The target was a response regulator receiver protein from Pseudomonadota, possibly a single domain of it. Its site comprised a largely nonpolar helical surface and an adjoining loop.

Target sequence: MSQNPLISIIDDDEAVRVATESLVRSLGFGATTFASAEEFLNSARLQEISCVITDVNMPGMTGVELQSYLQAQGHNVPMIFITAFPEERTRQRVNAAGAIGFLSKPFDGGAMIQCIDKALGRDCEPTRH

Starting minibinder, 83 residues: LLEILEAIVDAMESDEAFERQLERLREYFEREGLSEQTFLILKGILEIRKRKAERMSPKEREELKEEYKRQMRKIVEAIERSQ

Here is the predicted structure of the unmutated complex.
Amino acid sequence: MSQNPLISIIDDDEAVRVATESLVRSLGFGATTFASAEEFLNSARLQEISCVITDVNMPGMTGVELQSYLQAQGHNVPMIFITAFPEERTRQRVNAAGAIGFLSKPFDGGAMIQCIDKALGRDCEPTRH
Amino acid sequence: LLEILEAIVDAMESDEAFERQLERLREYFEREGLSEQTFLILKGILEIRKRKAERMSPKEREELKEEYKRQMRKIVEAIERSQ
């Protein structure tokens, strides 16, 4: 029996954080939430996490800095980035480092769902034309 | 807000009613100045739940509606704390 995927959500906006948690749980996955990258690093069990959804622009450690930190630690966890201030340079940087997705706020829930499915290896059946 | 969300959960058997209630939710968010991002996430949640319910018996659907309403209450509380 497969263990249920656990998705970590990092966003300093409580309403977005709680709603994203509920979205993840509606898909049938486990979810944990953190208000900052530092809180995530202090509390999370990285080996148990199947995917990280993180805001890019946060006080303190940014989502891009978190990506670099985790890779330097040898953790190649799938990461999905969200931002209210999309920049093409940032998109290219996180994608070059292996990001699963880079979503501009406001994104719809369907876009997030597709990114999550991709991160978990569950995107093999897209709609055919 | 909670009333609209519960009405969406109750409208899951009808595509037309579901979409009508989603439009009410969107209008509520616009009137109240609430985050478009939060609305779009809620819409995604509700669409997932509708698709799940379509694969269930009517009996199973009624049992899940109360759970979905409880989950919606948690989100409403988070929205209210953010204001």

Initially, the binder's third helix ran from the target's Pro106–Asp108 loop across Ala19, Leu23 and Leu27, while its fourth helix met target Glu14, Val18 and Ser22. All structures and effects on binding were computed, not measured. Each variant was made from the best design so far, called the template.

With leucine in place of Gln37, the binder was predicted to bind far less avidly. Glutamine had rested against target Val16, Pro106 and Phe107 and hydrogen-bonded to the Phe107 backbone. Leucine's side chain could not make that bond, and the variant could not be placed reliably.

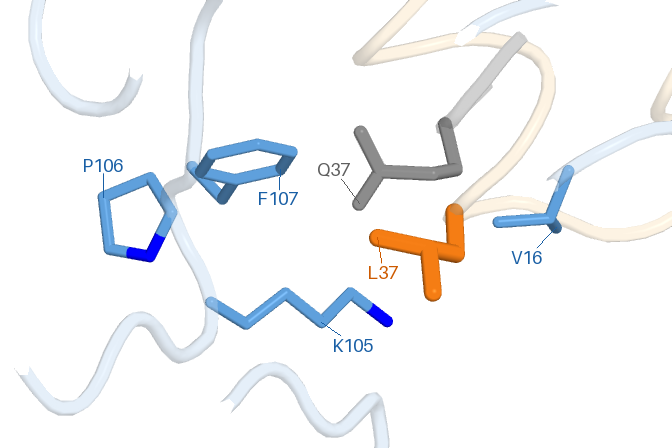
Leucine (orange) in place of binder Gln37 (gray), with target Val16, Lys105, Pro106 and Phe107 (blue). Each close-up shows one of several predicted models, with close polar atoms joined by dashes; a bond that most other predictions lack is treated as absent in the text.

Predicted affinity improved with glutamate in place of Gln71, and this variant became the template. Glutamine had lacked a steady partner, whereas glutamate lay against target Ser22. Binder Arg49 settled against target Ser26 and lost its hydrogen bond to Ser22, and binder Lys52 lost its bond to the Ser26 backbone. The gain may have reflected a better arrangement around these serines.

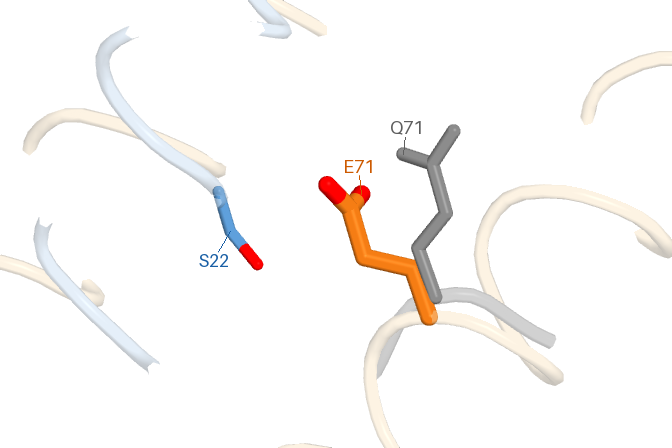
Glutamate in place of Gln71, with target Ser22.

Relative to the template, phenylalanine in place of Glu67 weakened the modelled association. Neither residue steadily reached the target. Binder Arg49 traded packing against target Ser26 for a hydrogen bond to Ser22, which did not clearly explain the loss.

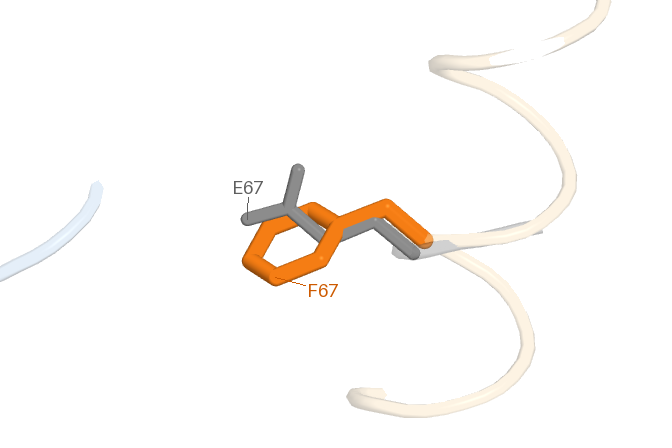
Phenylalanine in place of Glu67, with no target residue near enough to draw.

Tyrosine in place of Leu40, threonine in place of Ile41 and arginine in place of Glu71 together gave a binder predicted to be severely impaired. Tyrosine lost leucine's contact with target Asp108, threonine brought a hydroxyl to the target's nonpolar Ala19 and Leu23, and arginine hydrogen-bonded to target Ser22 and Ser26. Burying the hydroxyl may have been costly, but no change was isolated.

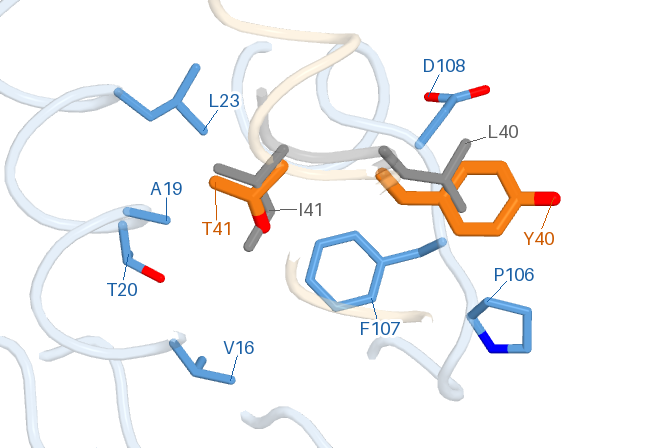
Tyrosine and threonine in place of Leu40 and Ile41, with target Ala19, Leu23 and Pro106–Asp108.

For the binder carrying arginine in place of Lys43, the computed association was on par with the template, which was retained. Arginine formed a salt bridge with target Asp108 where lysine had made no steady contact. The cost of stripping water from both charges may have offset their attraction.

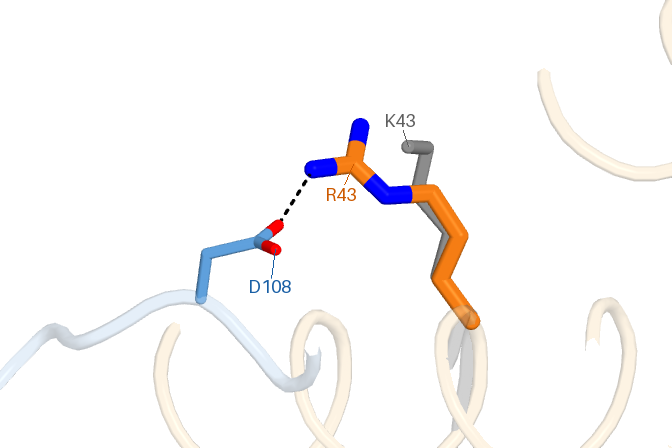
Arginine in place of Lys43, with target Asp108.

With isoleucine in place of Gln37, binding was expected to be far weaker. No dependable binding arrangement emerged. Like leucine, isoleucine lacked the amide that had bonded to the target's Phe107 backbone, suggesting that nonpolar bulk was no substitute.

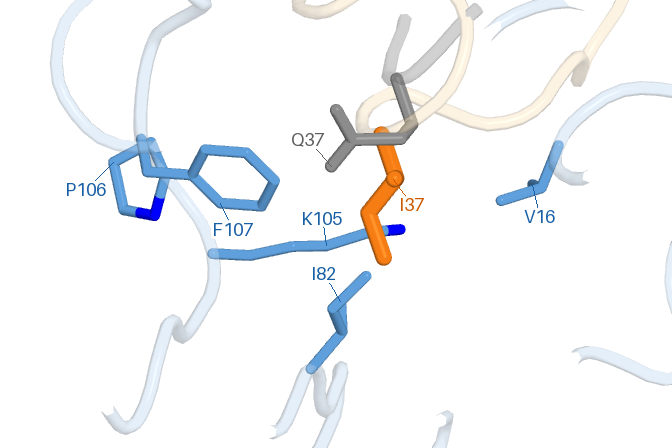
Isoleucine in place of Gln37, with target Val16, Ile82 and Lys105–Phe107.

Predicted affinity fell sharply with tyrosine in place of Gln37, tryptophan in place of Gly44 and tyrosine in place of Glu71. The binder's position became uncertain. Glycine had only grazed target Leu23 and may have left little room for tryptophan, but that effect could not be separated from losing the glutamine or the glutamate.

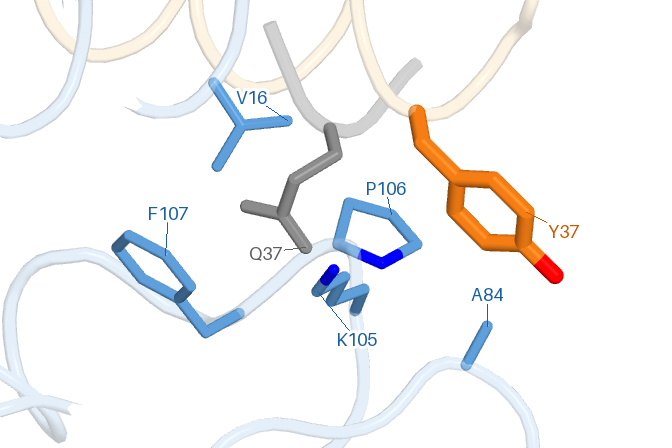
Tyrosine in place of Gln37, with target Val16, Ala84 and Lys105–Phe107.

Compared with the template, tryptophan in place of Ile41 greatly weakened the modelled association. Isoleucine had fitted against target Ala19 and Leu23, whereas the variant yielded no reliable complex. The indole ring was probably too large for this space between helices.

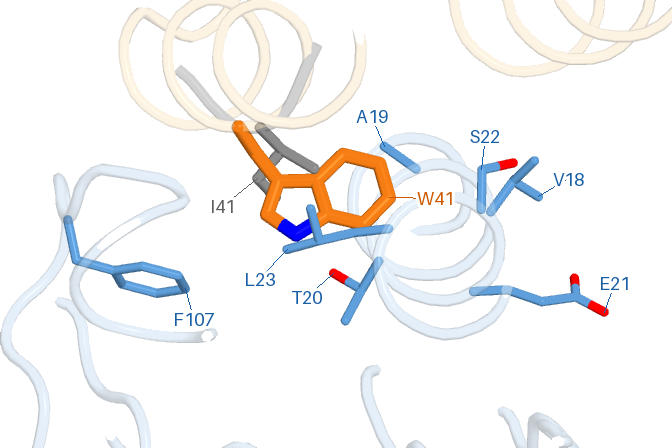
Tryptophan in place of Ile41, overlaid on the earlier pose, with target Val18–Leu23 and Phe107.

Leucine in place of Ile41, valine in place of Ile45 and leucine in place of Lys52 gave a predicted improvement, and all three were carried forward. Position 41 kept its contact with target Ala19 and exchanged Leu23 for Val16. Valine preserved contacts with target Ser22 and Leu23, while position 52 remained without a steady partner. A better aliphatic fit was plausible, although no single change could be credited.

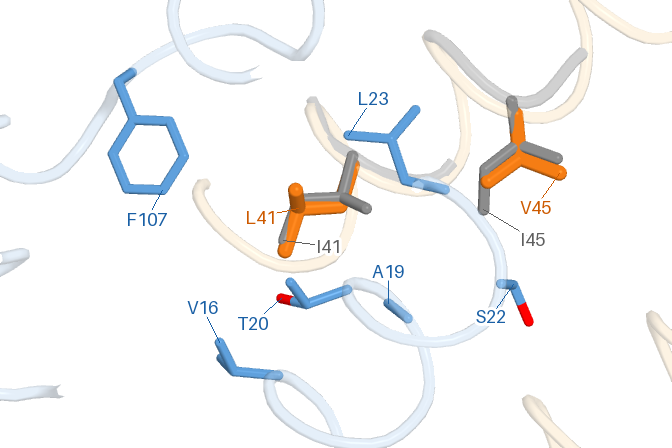
Leucine and valine in place of Ile41 and Ile45, with target Val16, Ala19, Ser22 and Leu23.

For the binder carrying lysine in place of Leu41, the computed association was strongly disfavored. Lysine kept contact with target Val16 but left Ala19, forming salt bridges with target Asp11 and Asp55. The binder shifted, and its Gln37 lost the bond to target Phe107. The new charge pairs apparently could not make up for the disturbed fit.

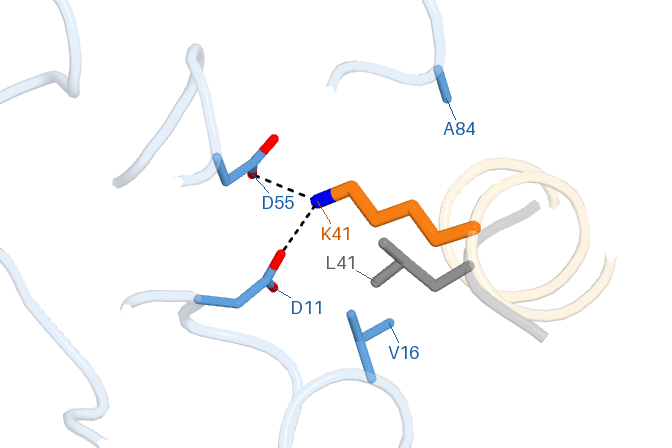
Lysine in place of Leu41, with the old binder overlaid on the new pose and target Asp11, Val16, Asp55 and Ala84.

With methionine in place of Arg49, the binder was predicted to bind more avidly and became the template. Methionine gave up arginine's contact with target Ser26, but binder Tyr68 now hydrogen-bonded to that serine. Binder Ile48 and Ile75 also gained contacts with target Leu23 and Val18, respectively. Removing the long, charged side chain may have let both helices seat better.

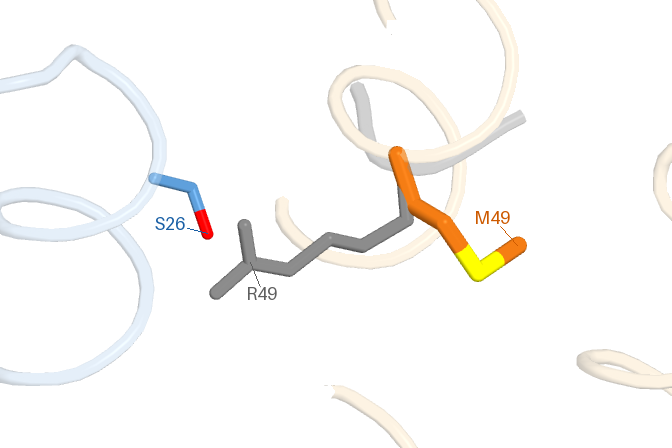
Methionine in place of Arg49, with target Ser26.

Predicted affinity was greatly reduced with glutamate in place of Gln21, phenylalanine in place of Glu67 and alanine in place of Val76. Phenylalanine reached target Arg25 and Ser26, while binder Gln37 lost touch with target Val16. Binder positions 21 and 76 had no steady target contact before or after, so effects on the binder's own fold were possible, but the cause remained unresolved.

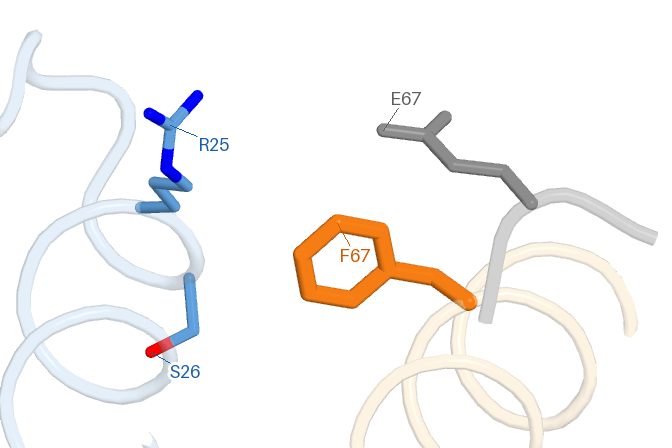
Phenylalanine in place of Glu67, with target Arg25 and Ser26.

On this template, phenylalanine in place of Glu67 alone again weakened the modelled association. Neither residue held a steady target contact, and binder Gln37 again lost target Val16. The smaller penalty suggested that the other two changes had contributed to the preceding result, singly or together.

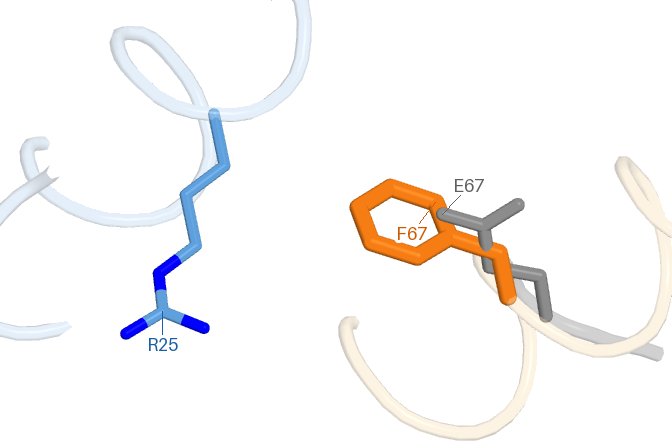
Phenylalanine in place of Glu67, with target Arg25.

Methionine in place of Leu41 gave a binder predicted to be impaired. It retained target Ala19 but exchanged Val16 for Thr20 and Leu23, and binder Gln37 lost contact with target Pro106. The longer, flexible chain may have unsettled the neighboring fit against the loop.

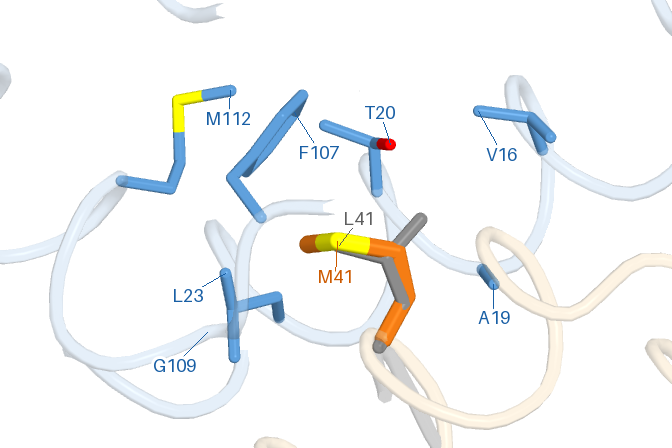
Methionine in place of Leu41, with target Val16, Ala19, Thr20 and Leu23.

For the binder carrying valine in place of Ile48, the computed association roughly matched the template's, and the change was not kept. Valine still met target Ser26 and Leu27 but no longer reached Leu23 or Ile113, and binder Tyr68 lost its bond to target Ser26. Those contacts appeared dispensable here.

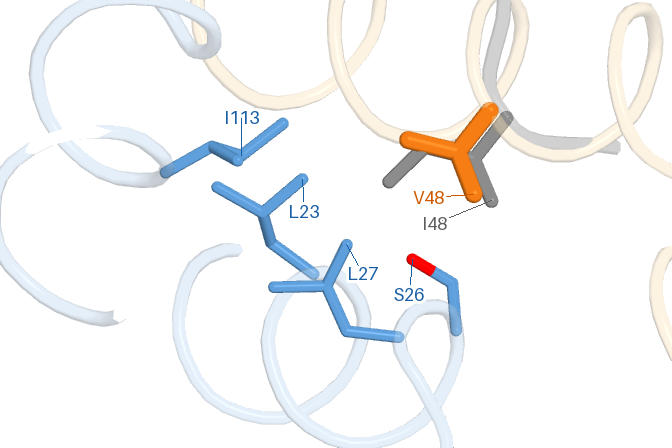
Valine in place of Ile48, with target Leu23, Ser26, Leu27 and Ile113.

With tyrosine in place of Leu40, the binder was expected to bind much as before, and leucine stayed. The ring lay against target Pro106 and Asp108 but lost Phe107. This tolerance hinted that threonine or arginine had driven the loss when they accompanied tyrosine earlier, although the template had since changed.

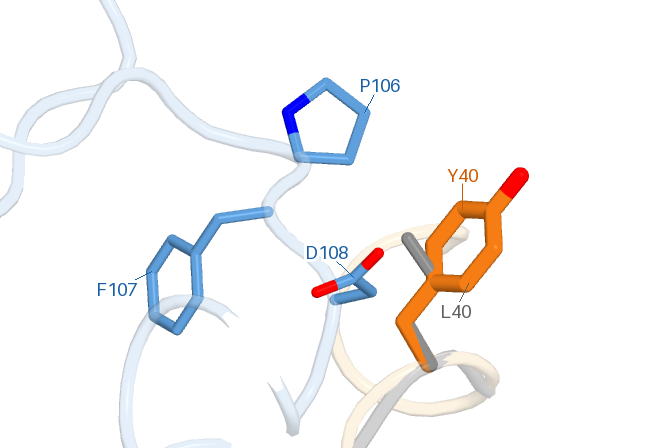
Tyrosine in place of Leu40, with target Pro106, Phe107 and Asp108.

Predicted affinity dropped steeply with tryptophan in place of Gln37. Tryptophan touched all of glutamine's target neighbors and added Ile82, but lacked the hydrogen bond to the Phe107 backbone. As with the other replacements here, that bond seemed to matter more than nonpolar surface.

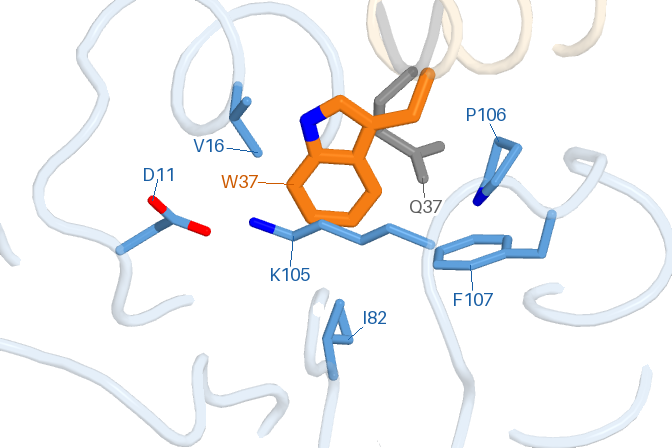
Tryptophan in place of Gln37, with target Val16, Ile82 and Lys105–Phe107.

Relative to the template, glutamate in place of Lys74 left the modelled association essentially unaltered and was not adopted. Lysine had only brushed target Val18 and Glu21, and glutamate brushed Val18 alone, while binder Ile75 lost its contact with that valine. The position was probably too peripheral for charge reversal to matter.

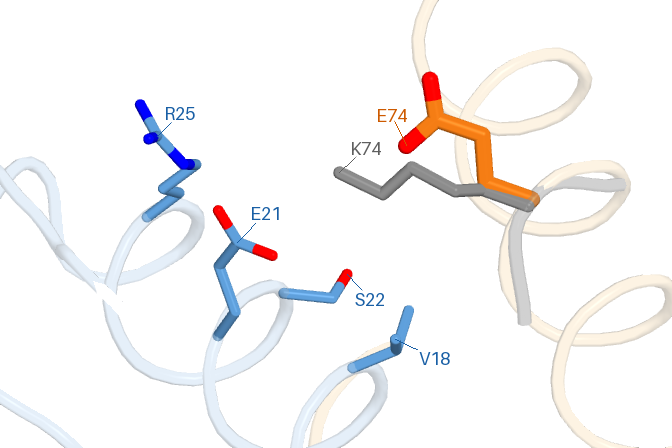
Glutamate in place of Lys74, with target Val18, Glu21, Ser22 and Arg25.

The best design carried Leu41, Val45, Met49, Leu52 and Glu71. Its interface was modelled with confidence, and it was predicted to bind far better than the starting design.

Final sequence: LLEILEAIVDAMESDEAFERQLERLREYFEREGLSEQTFLLLKGVLEIMKRLAERMSPKEREELKEEYKREMRKIVEAIERSQ

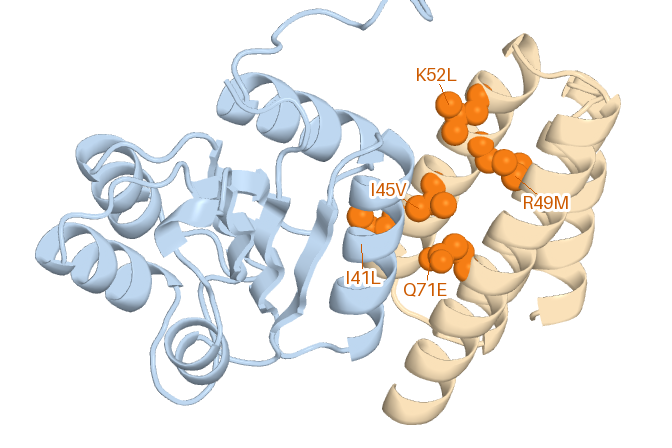
The final complex, with the target pale blue, the binder pale orange and side chains that differ from the start as orange spheres.

Overall, the predictions favored glutamine at binder position 37, bonded to the target's Phe107 backbone, and a medium-sized branched aliphatic residue at 41, with leucine lying against target Val16 and Ala19. Nonpolar binder residues at 40, 45, 48, 75 and 78 extended the interface, with latitude in size at 40 and 48. Binder Tyr68, Glu71 and Arg81 supplied polar partners for target Ser26, Ser22 and Glu14, respectively, and methionine was preferred to arginine at binder position 49. The predictions disfavored hydrophobic replacements for the binder's Gln37, long, bulky or charged residues at 41, and phenylalanine at 67, and they gave no reward for the added salt bridges.